# Reading a nanobody interface with lysoplasmalogenase

Our starting design is a nanobody modelled against helices and loops of a lysoplasmalogenase from Nocardiaceae. Every structure and binding effect here is computed, and none is measured.

Target: MRLTDASYTDAAYAAAAVATVVGAATHRSRLHAVAKPLLMPLLAVRSGAHRQPLLALGLGAATLGDIAMIDPDDDRRFTLGASSFAVMQGCWSILLYRNGSRPHSADVAPRVLGWAVGAVVATRCSPTVAPVSMAYGIALGTMSVLGADGDTRAVVGSTLFTVSDALVLARRVISDDRARTALEAVVLTTYIAAQYALVDSLTVSRRE

Starting nanobody: EVQLVESGGGLVQAGGSLRLSCVASGITDDASKMAWYRQPPGNERDWVATIDPDYIKYADSVKGRFTVSRDNAKNTLYLQMNSLEPEDTATYYCWDLYYEIWGQGTLVTVSS

Backbone model:
Amino acid sequence: MRLTDASYTDAAYAAAAVATVVGAATHRSRLHAVAKPLLMPLLAVRSGAHRQPLLALGLGAATLGDIAMIDPDDDRRFTLGASSFAVMQGCWSILLYRNGSRPHSADVAPRVLGWAVGAVVATRCSPTVAPVSMAYGIALGTMSVLGADGDTRAVVGSTLFTVSDALVLARRVISDDRARTALEAVVLTTYIAAQYALVDSLTVSRRE
Amino acid sequence: EVQLVESGGGLVQAGGSLRLSCVASGITDDASKMAWYRQPPGNERDWVATIDPDYIKYADSVKGRFTVSRDNAKNTLYLQMNSLEPEDTATYYCWDLYYEIWGQGTLVTVSS
């Protein structure tokens, strides 16, 4: 049983989350650029990541990915971000496996299909980033298969992460400015919630 | 120094039951995520079950037959093994995910 205490880090994470999403939605690039890189360090503080090297590495990689993806329309930053998040996905996959998650064919099949759909979209609609998107999709799919066999937090978190990343790709192929802004807000919101749930599931240091 | 000591292993007939204990000593923190593993003769260690305060997960091969429980007052993790099969024969290890330590193991032999 987990002791629940008032957490200044939960309040700080919520504030940084609101600032990140509002900054993107209202085109306040300085607010977005300051708030977004704080998200994963706040989860590192919340989770006591200093005691879990693999969790710390994953959150460090996610922080670099968040910084790179401040401007996700730049192909070079997109590639750096996807690569950084691939490292994080490797970290999350190892941690899920250590928690007892195992791949099951019922979970693998839909992720292979989802990867194939994403690969077609990337090669047809955004070919400059298709190779890194396809490679990243394997890393994400691996984490998502293992997340499906995890606890409720891991299932919710990995599902939201997959939705968020699908919307990142969808946003790249849409030209309408209002739709792109709305999609970015949804991407950020689902990502922020996904990481909170996943990190909470992967934290092994609990008081009782 | 944190140590884990497993006990309760032995010889049991197929269909029988056995209860393993893992006593944690030298703990300065509250209970953390722990697991049971087993190593069949000549094979690698296989995951059996994981317990954290809000969640218990079992390997498919033991679901419905094995039950993990914890007594925090005694710093003891239990594995209740029912309907034992010869393939359950293995050395059973306790693993603490936080301290990343193994116990010495306790041998379970299930005869047909």

Numbering runs sequentially along each chain, and residues are the binder's unless marked as the target's. In CDR1, K33 lies against target N99 and V204. In CDR2, T50 hydrogen-bonds to the backbone of target N99, Y55 covers target G150 and D151, and K57 pairs with target D149. In CDR3, L97 and Y98 meet target V204, while framework W47 rests on target G100 and R102.

Each round alters the incumbent, the best design so far, and only an improvement replaces it.

## Round 1: K to Y at position 33, Y to N at position 55

Does this pair impair binding?

Result: Yes, predicted binding falls sharply. K33 hydrogen-bonds to the backbone of target S201 and Y55 supplies packing. With both replaced, no reliable pose emerges, and neither substitution can be blamed alone.

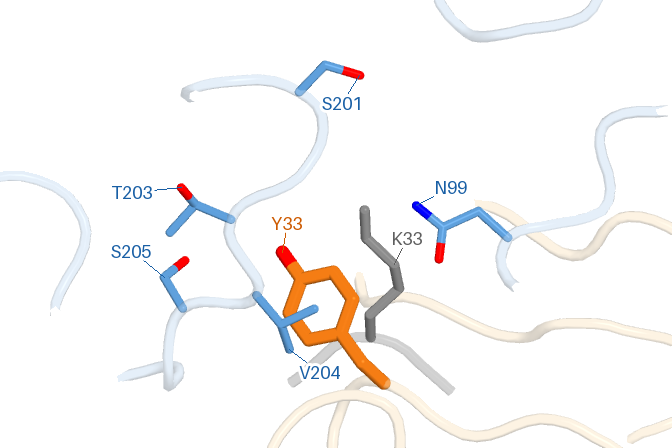
K to Y at position 33, old side chain gray and new orange, with target N99, S201 and V204 in blue. Dashes in these pictures mark polar contacts in a single prediction; the text goes by what most predictions agree on, which may be fewer bonds.

## Round 2: T to D at position 50

Might this make a weaker binder?

Result: Yes, a far weaker one is predicted, with no dependable pose. Threonine's hydroxyl bonds to the backbone of target N99. Aspartate cannot donate a hydrogen bond, and its charge probably suits this spot poorly.

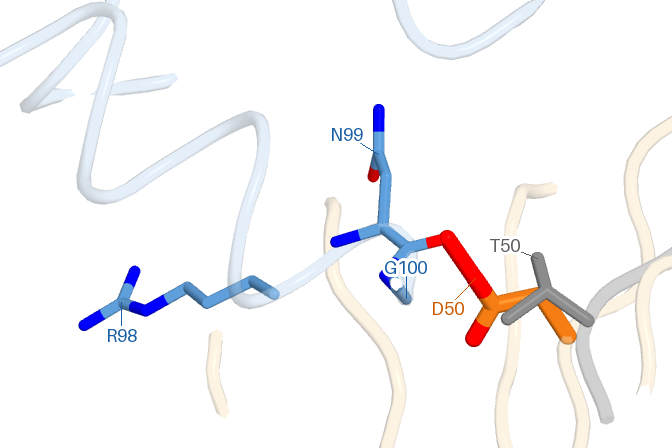
T to D at position 50, beside target R98, N99 and G100.

## Round 3: Y to H at position 55

Say we make this substitution: gain, loss or no real change?

Result: A predicted loss. Tyrosine covers target G150 and D151, whereas histidine only grazes the latter. The larger ring probably fits this loop better.

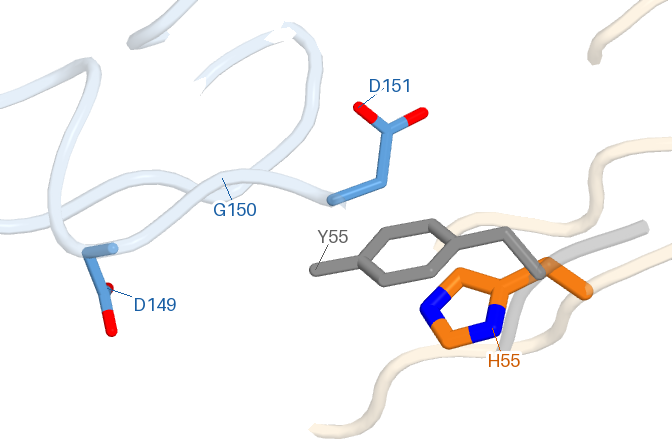
Y to H at position 55, beside target G150 and D151.

## Round 4: D to E at position 30

Is a longer acid worth trying?

Result: Not for binding; little change is expected. Aspartate brushes target R206, and glutamate merely brushes target R206 and R207. The starting design stays.

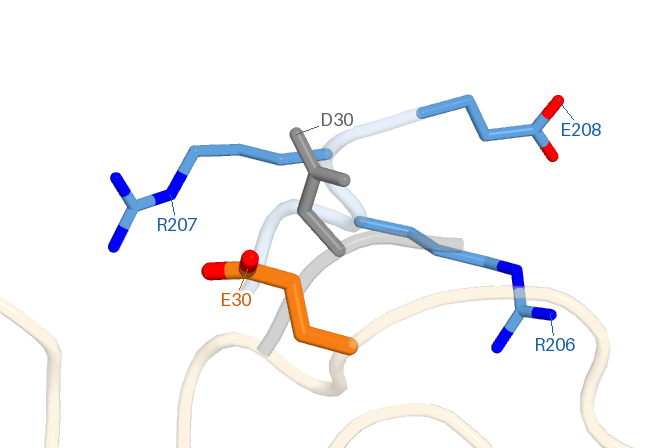
D to E at position 30, near target R206 and R207.

## Round 5: D to T at position 30, S to I at 32, Y to P at 55, L to R at 97

Do these substitutions hurt binding?

Result: Yes, severely in the prediction, and the pose is uncertain. Removing Y55's ring or replacing the leucine against target V204 with a charge could each contribute.

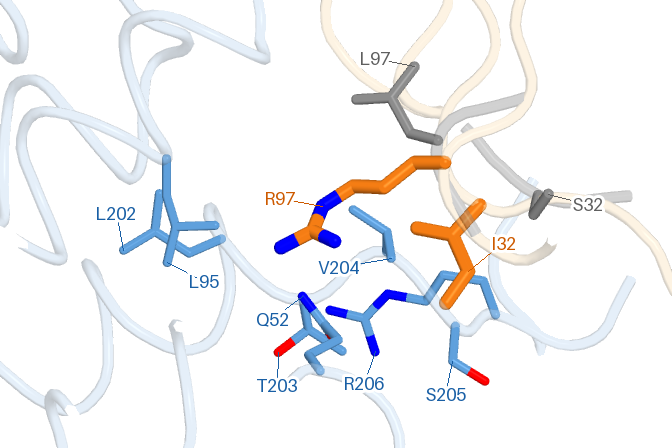
L to R at position 97 and S to I at 32, overlaid on the earlier pose near target L202 and V204.

## Round 6: L to N at position 97

Would you expect a weaker binder?

Result: Stronger, in fact, by prediction, and this becomes the incumbent. Leucine rests on target V204; asparagine hydrogen-bonds to target N99 and the backbone of target L202, apparently satisfying polar groups that leucine cannot. The pose shifts, pairing K33 with target D151 and bonding Y37 to the target backbone.

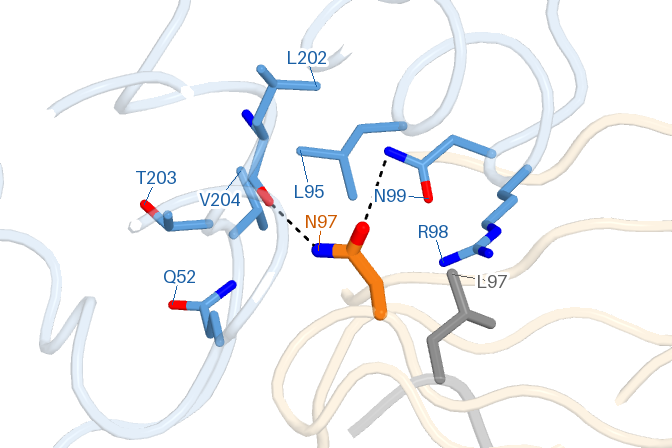
L to N at position 97, among target N99, L202 and V204.

## Round 7: D to E at position 29, E to K at position 100

Suppose we make both: gain, loss or neither?

Result: A large predicted loss, without a trustworthy pose. In the incumbent, D29's backbone bonds to target R206, and E100 bonds to the backbone of target L54 and L55. Lysine cannot accept those hydrogen bonds, a plausible but unisolated cause.

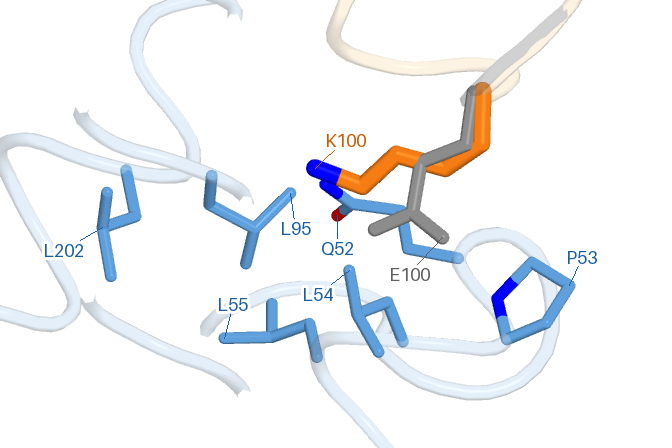
E to K at position 100, overlaid on the earlier pose near target L54 and L55.

## Round 8: E to W at position 100

Is tryptophan worth a try?

Result: Probably not; predicted binding plunges and the placement is unreliable. The bulky ring may not fit where glutamate nestles against target Q52, P53 and L54.

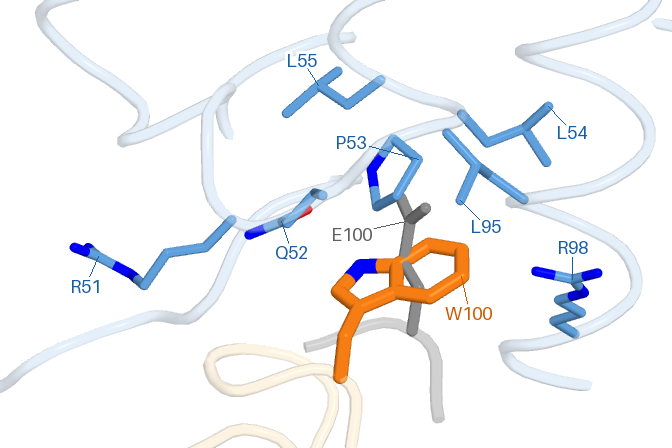
E to W at position 100, near target Q52, P53 and L54.

## Round 9: K to R at position 33

Does this substitution impair binding?

Result: Yes, greatly, in the model. Arginine keeps lysine's bonds to target D151 and S201 but approaches the like-charged target R153, while Y37, W95 and E100 lose contacts. The larger group may fit poorly in this particular arrangement.

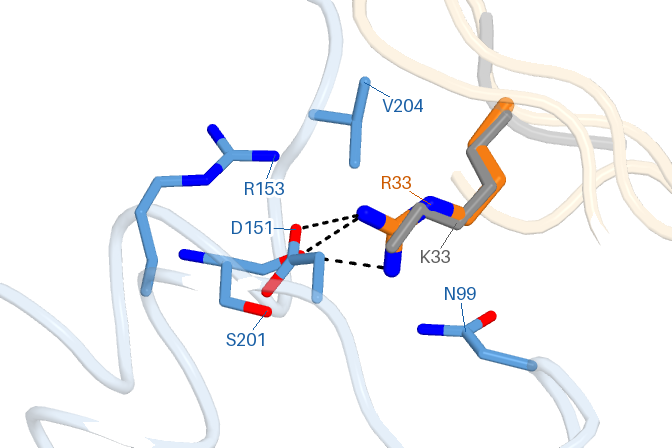
K to R at position 33, near target D151, R153 and S201.

## Round 10: D to E at position 30, S to T at 32, K to R at 33, N to M at 97

Might this combination bind more weakly?

Result: No, it is predicted to bind more strongly, and all four carry forward. In a shifted pose, E30 forms a salt bridge with target R206, which T32 also contacts. M97 trades hydrogen bonds for packing against target R98, N99 and V204. R33, still near target R153, now bonds to target N99. A substitution that fails alone can thus belong to a successful set.

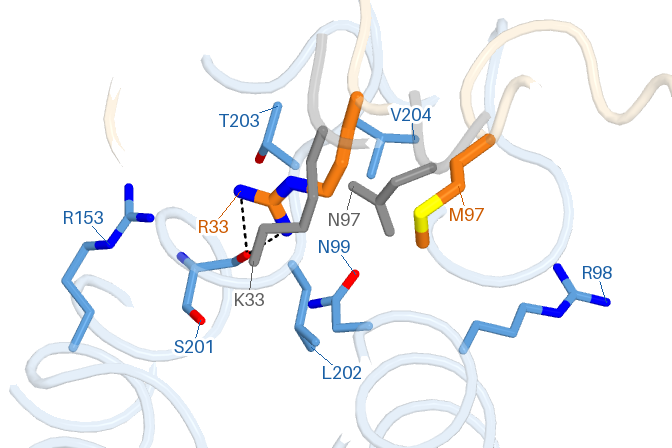
K to R at position 33 and N to M at 97, around target N99, R153 and V204.

## Round 11: D to G at position 29, A to D at 31, Y to G at 55, Y to R at 98

Say we introduce these: gain, loss or no change?

Result: A heavy predicted loss, with no settled pose. Y55 lies on target D151, and Y98 spans target R51 and V204 through R206, so losing both rings is a likely contributor.

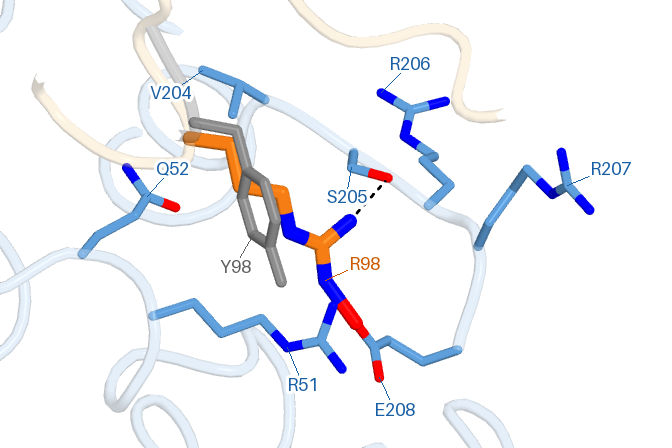
Y to R at position 98, near target R51, V204 and R206.

## Round 12: M to N at position 97, E to D at position 100

Are these shorter side chains worthwhile?

Result: Probably, yes. A gain is predicted, giving a new incumbent. N97 replaces methionine's packing with hydrogen bonds to target Q52, N99 and T203 and the backbone of target L202 and V204. D100 rests on target Q52, giving up glutamate's salt bridge to target R98, while R33 pairs with target D151. The asparagine network plausibly helps, though the pair is not separated.

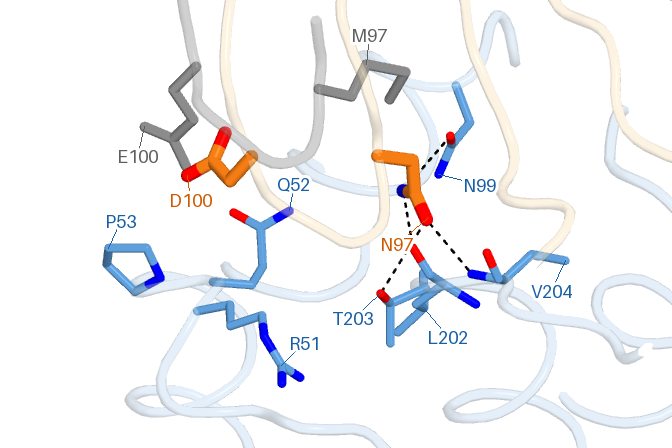
M to N at position 97 and E to D at 100, among target Q52, N99 and T203.

## Round 13: E to D at position 30, T to S at 32, N to F at 97, D to E at 100

Does this set harm binding?

Result: Yes, computed binding declines. F97 contacts target R98, N99 and V204, but its ring cannot reproduce asparagine's hydrogen bonds. The pose moves, and A31 and R33 lose their backbone pairing with target R206 and V204.

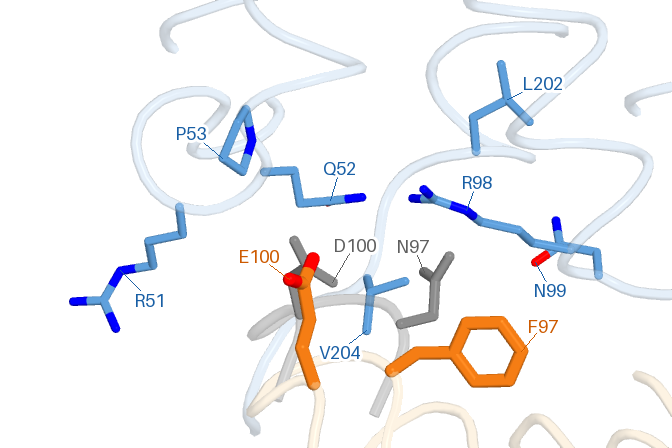
N to F at position 97 and D to E at 100, near target P53, N99 and V204.

## Round 14: T to Y at position 32, Y to N at position 99

Can you tell whether this weakens the binder?

Result: Not weaker, just about equivalent in the prediction, so the incumbent stays. Y32 extends threonine's contact with target S205 to both its neighbours, while N99 only skims target R51, where tyrosine packs. Backbone pairing is also lost, so gains and losses may cancel.

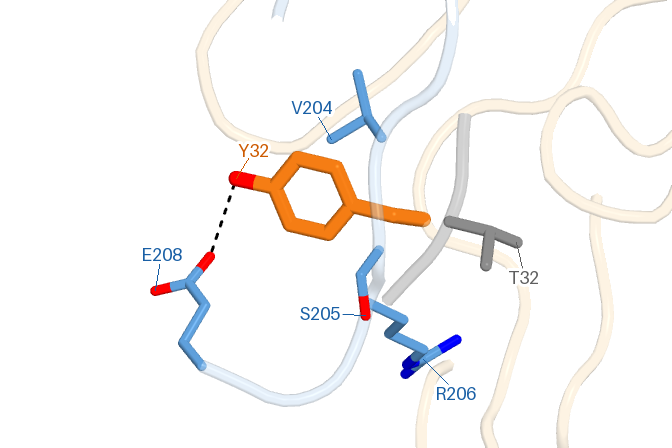
T to Y at position 32, beside target V204, S205 and R206.

## Round 15: D to Y at position 29, T to V at 32, R to L at 33, Y to L at 98

Imagine these together: gain, loss or neither?

Result: A large computed loss. L33 touches target N99 but lacks arginine's bonds to target D151 and S201. L98 keeps tyrosine's packing without its hydrogen bond to target R51. Hydrophobic contact seems a poor replacement for these polar links.

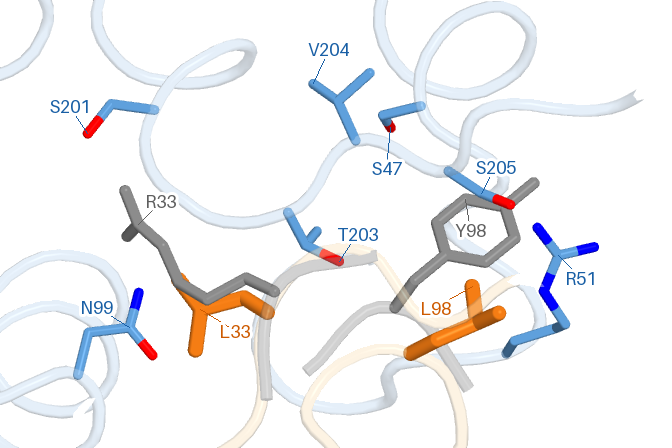
Y to L at position 98 and R to L at 33, near target R51, N99 and S201.

## Round 16: D to L at position 29

Is leucine worth having here?

Result: Probably not; binding is predicted to fall. Aspartate only grazes target E208, and leucine finds no steady partner. P53, W95 and N97 lose contacts, but the local change does not explain why.

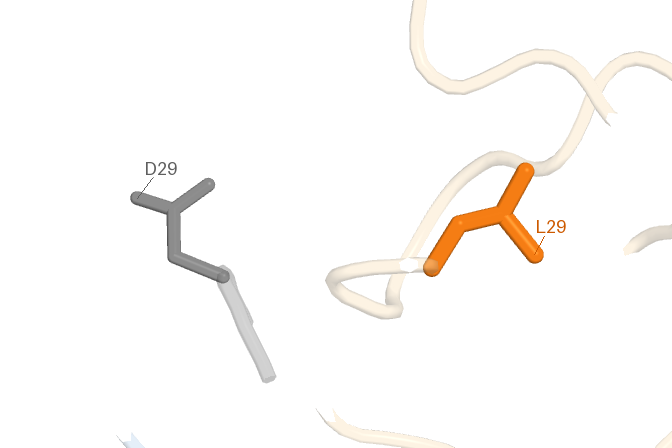
D to L at position 29, with the old binder overlaid on the new pose and no target residue close enough to draw.

## Round 17: A to D at position 31, T to Y at 32, N to I at 97, Y to N at 99

Do these impair binding?

Result: Yes, predicted binding drops steeply. The pose shifts, D31 loses alanine's backbone bond to target R206, and I97 scarcely reaches target R98 and N99. The other two substitutions are neutral together in round 14, which points toward positions 31 and 97.

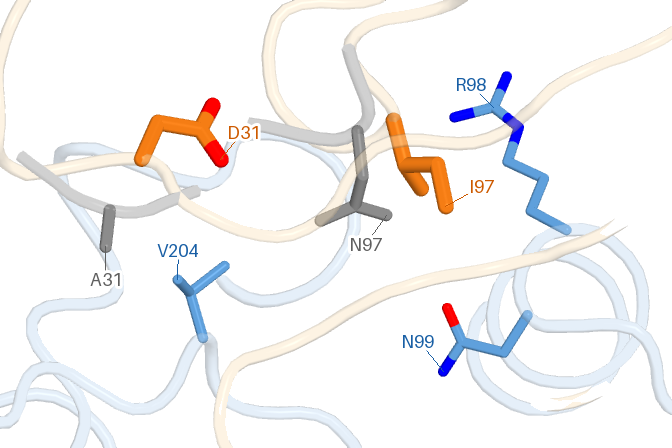
N to I at position 97 and A to D at 31, with the old binder overlaid on the new pose near target R98, N99 and V204.

## Round 18: A to I at position 31, T to E at 50, Y to R at 55, N to Q at 97

Would this be a weaker binder?

Result: Yes, much weaker by prediction, with no credible pose. An acid again replaces T50 and Y55's ring goes, echoing earlier losses. Glutamine may also be too long for asparagine's network.

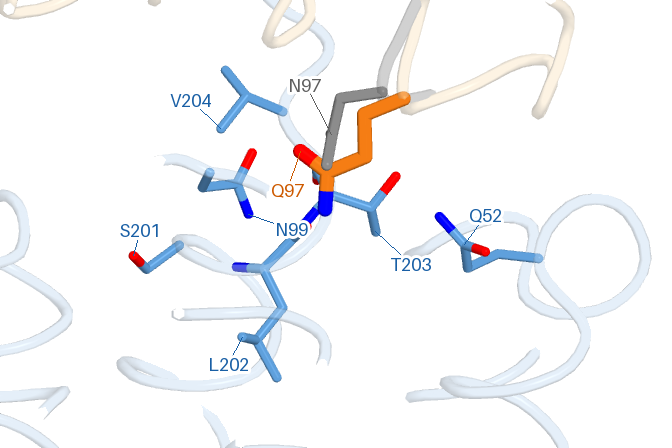
N to Q at position 97, overlaid on the earlier pose near target N99, L202 and T203.

## What does this target want?

The best design comes from round 12 and is predicted to bind far better than the start. It carries E30, T32, R33, N97 and D100, and its interface is modelled with confidence.

Final nanobody: EVQLVESGGGLVQAGGSLRLSCVASGITDEATRMAWYRQPPGNERDWVATIDPDYIKYADSVKGRFTVSRDNAKNTLYLQMNSLEPEDTATYYCWDNYYDIWGQGTLVTVSS

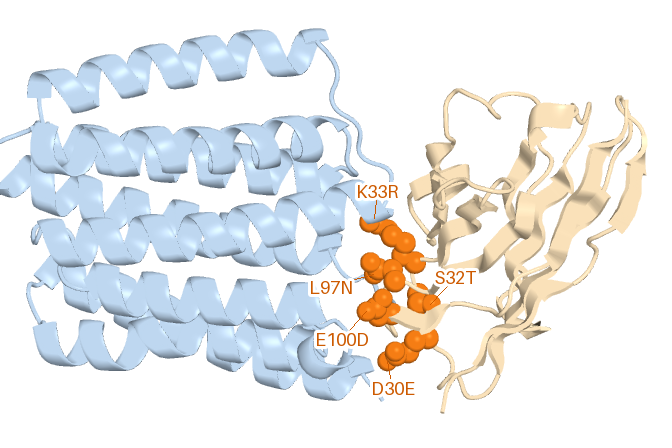
The final complex, target pale blue and binder pale orange, with side chains that differ from the start as orange spheres.

The predictions favor a polar centre facing target N99 and the stretch from target S201 to R206. Asparagine at 97 supplies hydrogen bonds there, although methionine appears in one improved combination. The backbones of positions 31 and 33 pair with that stretch, and a positive charge at 33 meets target D151, with arginine succeeding only alongside other substitutions.

Around this centre, they favor a small hydroxyl at 50, tyrosines at 55 and 98, and an acid at 100. W47 and K57 also make contacts but go untested, while positions 30, 32 and 99 allow some variation. The predictions argue against aspartate at 50, histidine at 55, tryptophan at 100, leucine at 29, and combinations that strip the polar links from 33 and 98.